# Designing a minibinder against a Tersicoccus WXG100 protein

The target was a WXG100 family type VII secretion target from Tersicoccus.

Target sequence: MAGESVGGERTAAAVLVDDLAARVRAEAAALTEHRADLGRCACAAWQSRAAQGYRDSLLSLMSGLTGVDADVQSLHQHLGRLAEDLRHGGAGDLLDAEGRVADAVLRGWATPGTTP

Starting binder: DLEEPKKFVKSVKKKARKRITNLIESLKKEYGKDDEKISKFFDNQEEELFEIVDKIFDRAVKELDKIEKKLEKS

Nothing was tested at the bench; all structures and effects on binding were predicted by a model.

## The two ends of the interface

The first variant combined F57I, I67L and S74N, which were predicted to make the binder far less sticky toward the target. In the starting design, all three sat on or just after the second helix: F57 lay against target V72 and L75, I67 against target A13, L16 and V17, and S74 hydrogen-bonded to target E9. The variant had no reliable placement, so the loss could not be traced to one substitution. The starting design remained the current lead.

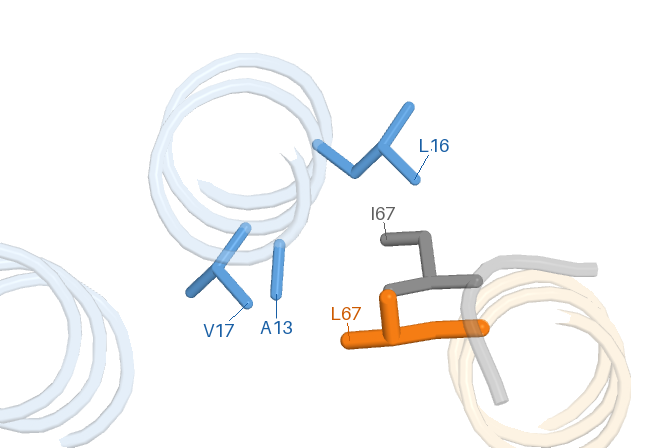
I67L beside target A13, L16 and V17, with the old side chain gray, the new one orange and target residues blue. Here and below, any dashes link polar atoms that lie close in one sampled model; the text goes by what most predictions agree on, which may be fewer bonds.

Incorporating P5D, S39N and F41I boosted predicted affinity. Near the start of the first helix, D5 kept proline's contact with target L82 and added a hydrogen bond to target H78, a plausible source of the gain. On the second helix, I41 retained target Y54 but gave up L58, while position 39 made no lasting contact in either form. Binder V9 and A60 also settled against target L75, and binder F8 left target S74. All three substitutions were carried forward in the current lead.

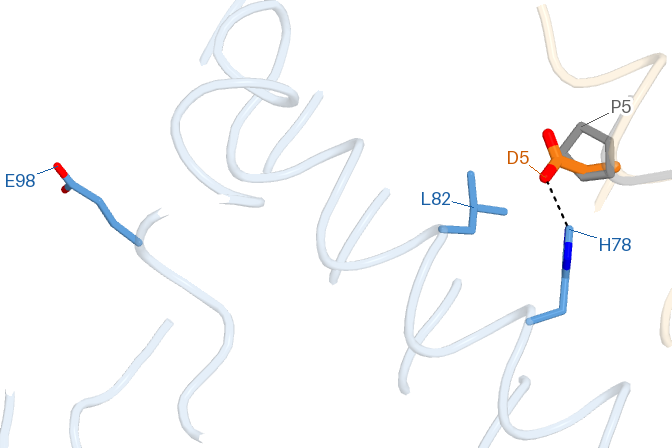
P5D with target H78, L82 and E98.

With F8M, E48Q and I67Y, modelled engagement of the target waned sharply, and the variant was dropped. Binder F8 had rested on target H78, and binder E48 on target H34. No dependable complex emerged. Tyrosine may have been too bulky for the small aliphatic patch under binder I67, although losing the ring at position 8 could also have mattered.

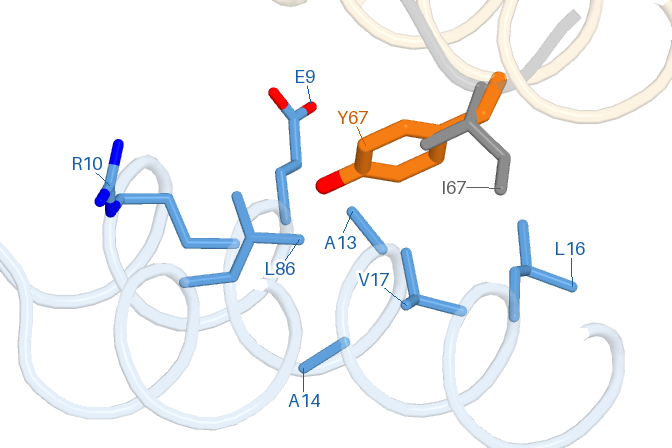
I67Y overlaid on the earlier design's pose, near target A13, L16 and V17.

L2Y, I24L and Y31Q left the binder much less sticky in the prediction and were discarded. At the start of the first helix, Y2 only grazed target L82, where leucine had packed. At its far end, Q31 kept target G53 and S57 but lost D56, and between them binder R19 stopped packing against target D71. Binder L24 fitted more closely against target L61, but this and other new contacts apparently did not compensate.

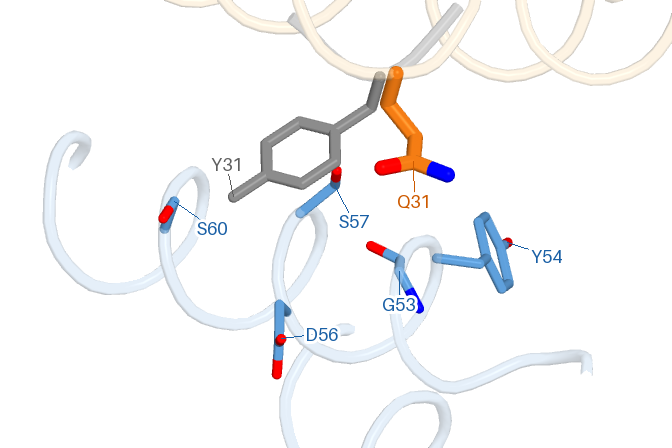
Y31Q with target G53, Y54, D56, S57 and S60.

Introducing D5L, R19E and E48T greatly reduced expected affinity, so the current lead stood. The model could not place this binder with confidence. R19, midway along the first helix, had packed on target G67 and V68 and formed a salt bridge with target D71; glutamate would put like charges together there. Binder L5 also could not supply the side-chain hydrogen bond to target H78, and T48 shortened a side chain that had reached target H34.

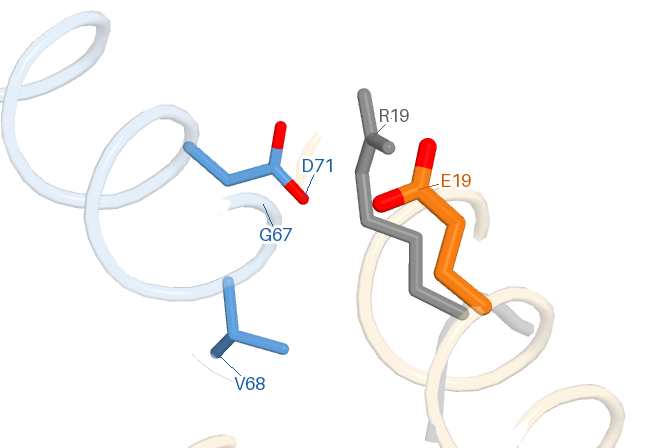
R19E overlaid on the earlier design's pose, near target G67, V68 and D71.

Predicted engagement fell steeply for the variant carrying Y31L and I67L, which was not kept. Binder L31 traded target D56 for Y54. Binder L67 touched only target A13, having lost L16 and V17, and neighboring binder L71 came away from A13. Leucine is as hydrophobic as isoleucine but branches farther from the backbone, so shape may have mattered here, though the lost tyrosine could share the blame.

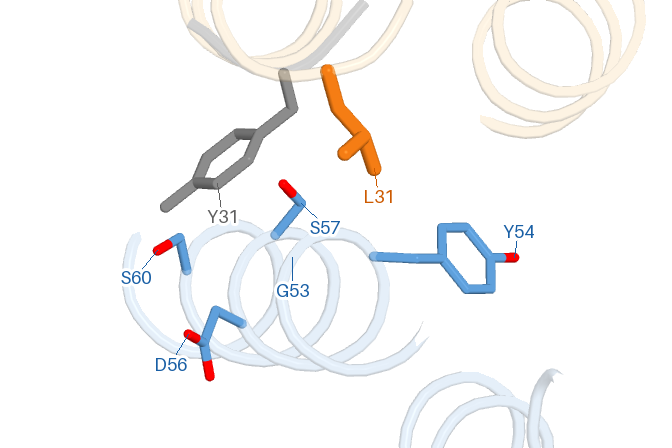
Y31L with target G53, Y54, D56, S57 and S60.

## The middle of the helical face

F42L, L49V and R59H, all on the second helix, made the modelled binder stickier and were adopted into the current lead. Binder L42 no longer held target S57, and V49 kept target L65 while losing H34. Binder R59 had formed a salt bridge with target E27 but also lay close to the positive target R23. The usually neutral H59 gave up the bridge and still packed on R23, so relief of repulsion may have helped. Binder I38 also gained target G53 and Y54, while binder R19 lost its packing against target D71 but kept that salt bridge.

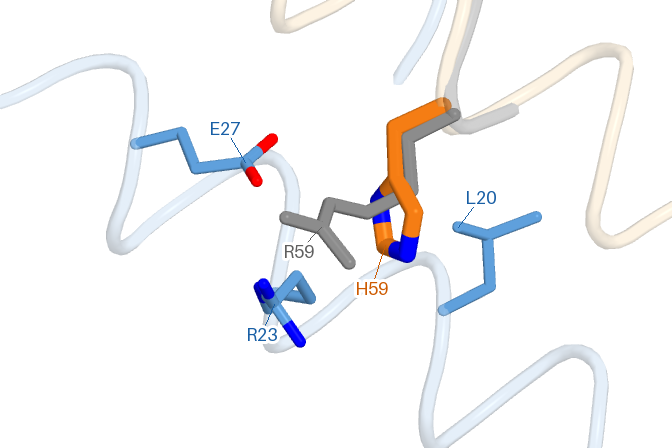
R59H with target L20, R23 and E27.

Adding K15Y and A60Y cut computed affinity severely, and neither was retained. Binder K15 had only brushed target D71, whereas A60 was tucked against target L20 and L75. There was no trustworthy pose to inspect, but a tyrosine in an alanine-sized space could well have pushed the helices apart.

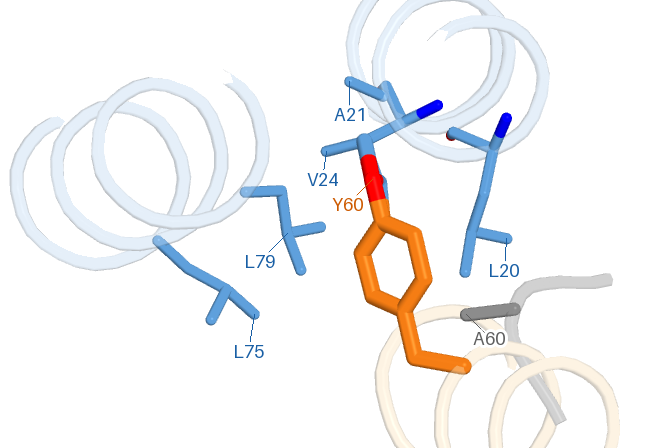
A60Y with target L20, A21, V24, L75 and L79.

Engagement by the A16L, L23F and F57Y variant was predicted to be far weaker, leaving the current lead in place. Binder A16 had sat against target D71, L23 against target L61, G64 and L65, and F57 against target V72 and L75. No convincing arrangement was found. Each substitution added bulk, and tyrosine brought a hydroxyl to a hydrophobic site, so crowding was a reasonable suspicion.

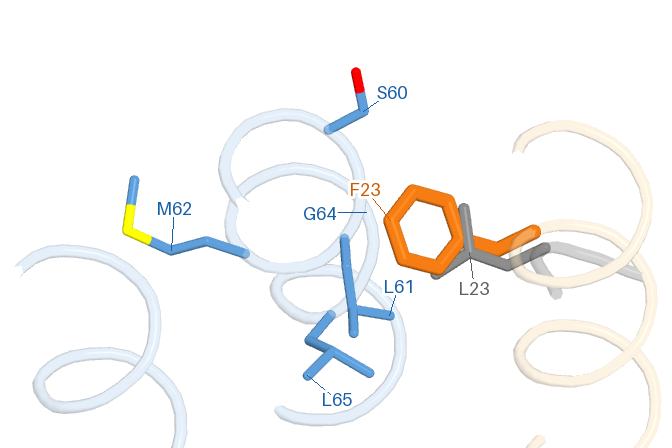
L23F overlaid on the earlier design's pose, near target L61, G64 and L65.

Together, F8I, H59R and I67K were expected to make the binder far less sticky, and they were rejected. The variant's position on the target was unresolved. Chemically, it removed the ring beside target H78, returned a positive charge near target R23, and offered lysine to the nonpolar patch of target A13, L16 and V17. Any of these could have been costly.

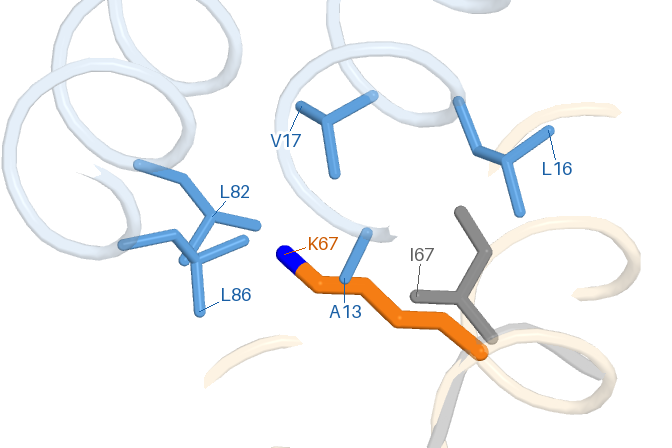
I67K overlaid on the earlier design's pose, near target A13, L16 and V17.

Incorporating R19F, Q45L and I52L lowered predicted affinity drastically, and the current lead was unchanged. Binder R19 had paired with target D71 and hydrogen-bonded to the backbone of target G67. Binder Q45 had hydrogen-bonded to target H34, and I52 had packed on target A30, L31 and H34. The model settled on no clear pose, perhaps because phenylalanine and leucine could make none of those polar bonds.

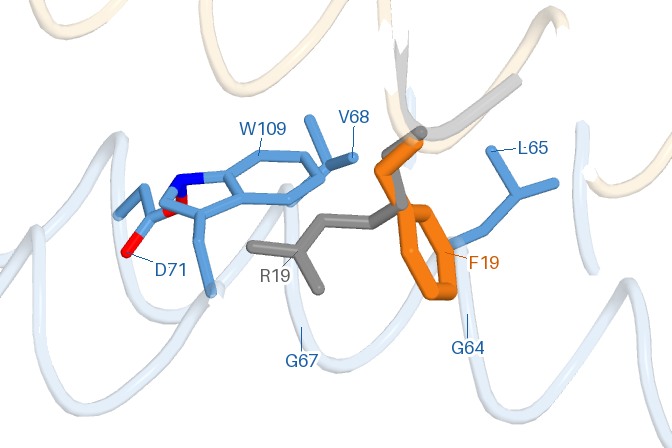
R19F with target G64, G67, V68 and D71.

For I56H and E63Y, computed engagement dropped heavily, and the pair was set aside. On the second helix, I56 had fitted among target V24, E27 and V72, and E63 had lain against target L20. A polar ring between two valines seemed a poor match, but without a credible complex its effect could not be separated from the tyrosine's.

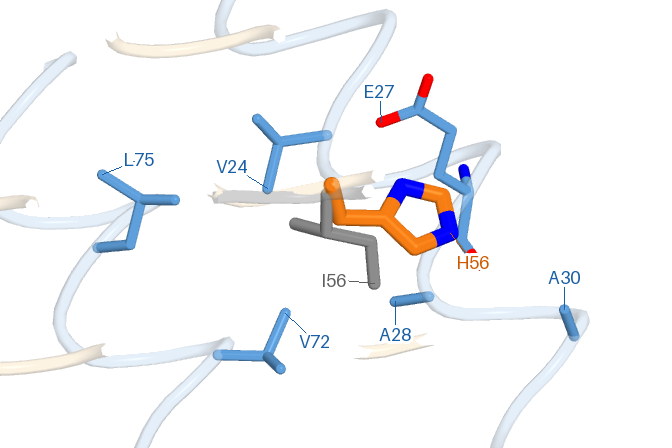
I56H overlaid on the earlier design's pose, near target V24, E27 and V72.

## The polar contacts and the helix tips

R19K, V49L and I67L rendered the binder less sticky in the model and were not carried forward. Binder K19 preserved the salt bridge to target D71 and the bond to the G67 backbone, though it lost target V68. Binder L49 regained target H34. As before, binder L67 lost target L16 and V17; binder L71 also lost target R10 and A13, and binder A60 lost target L20. The loosened second helix seemed the likelier cause.

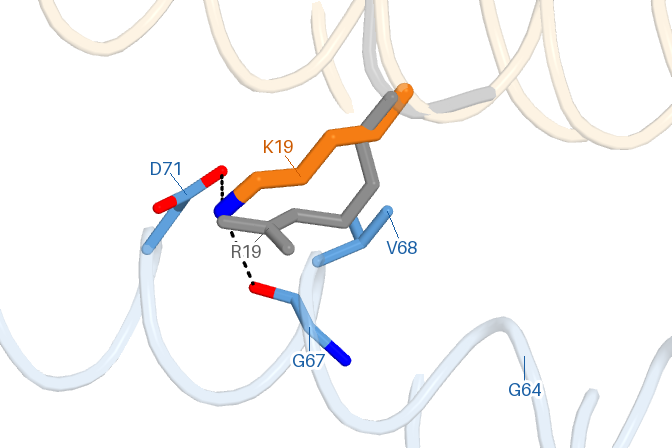
R19K with target G64, G67, V68 and D71.

Introducing R19E and L23Y brought a large fall in expected affinity, and the current lead stayed. Again no pose could be trusted. Binder E19 would face the like charge of target D71, and binder Y23 would need more room than leucine had used over target L61, G64 and L65.

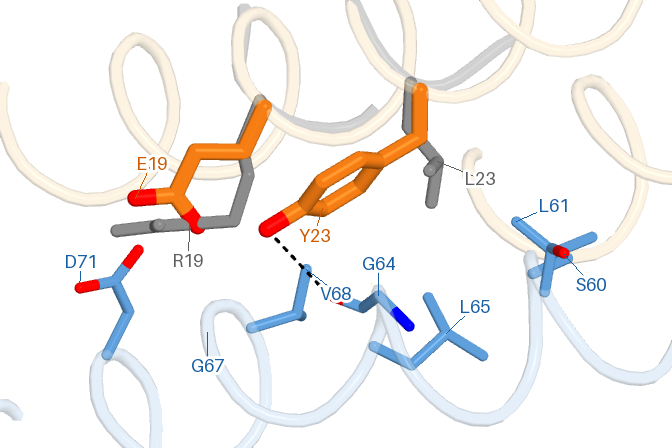
L23Y and R19E with target L61, G64, L65, G67, V68 and D71.

Modelled engagement by the Q45I and H59R variant waned greatly, so it too was dropped. Binder I45 still packed on target L61 but lost the hydrogen bond to target H34. Binder R59 recovered both the salt bridge to target E27 and the unfavorable approach to R23, and binder K15 formed a bridge with target D71. Two added salt bridges thus failed to rescue the design, though the cost could not be divided between the substitutions.

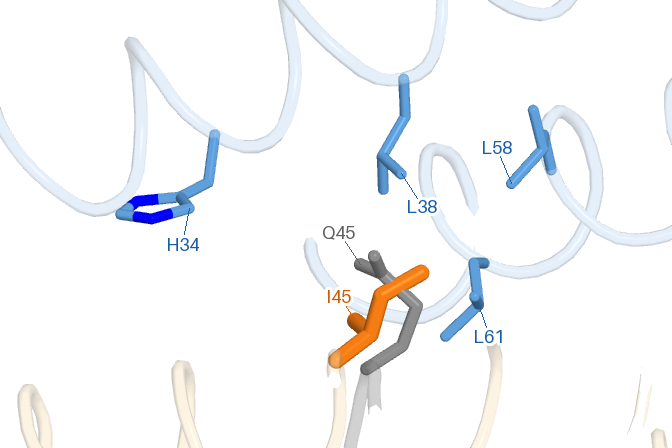
Q45I with target H34, L38, L58 and L61.

K6I and K70F were predicted to make the binder stickier, and this variant became the current lead. Position 6, on the first helix, had no steady contact as either residue. Near the end of the second helix, K70 had just skimmed target L16, whereas F70 packed against target E9 and A12. Binder V49 also reached target H34. The ring's added coverage was the most visible explanation, although an indirect contribution from I6 remained possible.

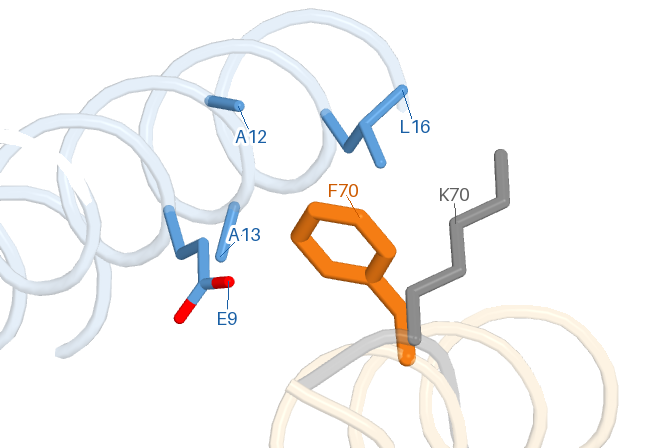
K70F with target E9, A12, A13 and L16.

Incorporating R19H, F57W and L71W reduced computed affinity by a wide margin, and none was kept. The complex could not be modelled reliably. Histidine probably lacked the reach and charge to pair with target D71, while the tryptophans may have overfilled the sites of binder F57, against target V72 and L75, and binder L71, against target R10 and A13.

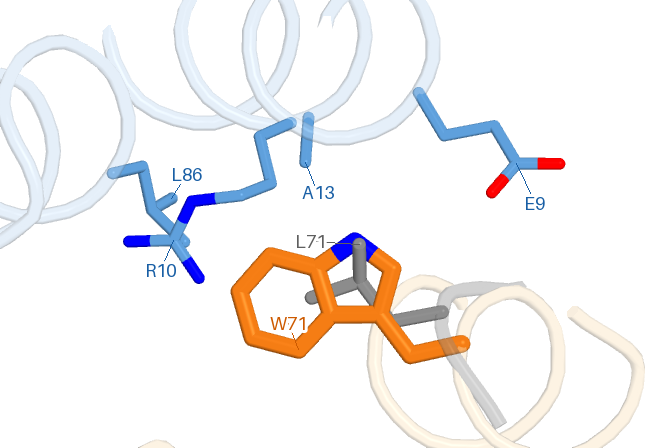
L71W overlaid on the earlier design's pose, near target E9, R10, A13 and L86.

## The complete interface

The best design carried P5D, K6I, S39N, F41I, F42L, L49V, R59H and K70F. It was predicted to bind far better than the start, with a confidently modelled interface.

Final binder: DLEEDIKFVKSVKKKARKRITNLIESLKKEYGKDDEKINKILDNQEEEVFEIVDKIFDHAVKELDKIEKFLEKS

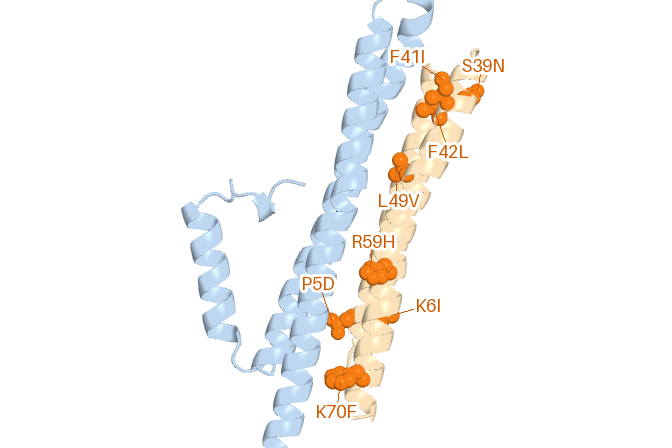
The final complex, with the target pale blue, the binder pale orange and side chains that differ from the start as orange spheres.

Because substitutions came in groups, the preferences at single positions were inferences. The predictions favored a closely fitted hydrophobic core on the binder: L23 over target L61, G64 and L65; I52 by target A30 and L31; I56 between target V24 and V72; F57 on target V72 and L75; and a small A60 against target L20 and L75. Binder I67 covered target A13, L16 and V17, and every variant that replaced it, even with leucine, fared worse.

Around that core, the predictions favored binder R19 for target D71 and the G67 backbone, Q45 for target H34, and D5 for target H78. The better designs also kept aromatic rings at binder positions 8 and 31, against target H78 and S57 respectively, and gained one at 70, over target E9 and A12. They argued against extra bulk or charge in the core, an acid facing target D71, arginine at binder 59 beside target R23, and trading hydrogen-bonding side chains for purely hydrophobic ones.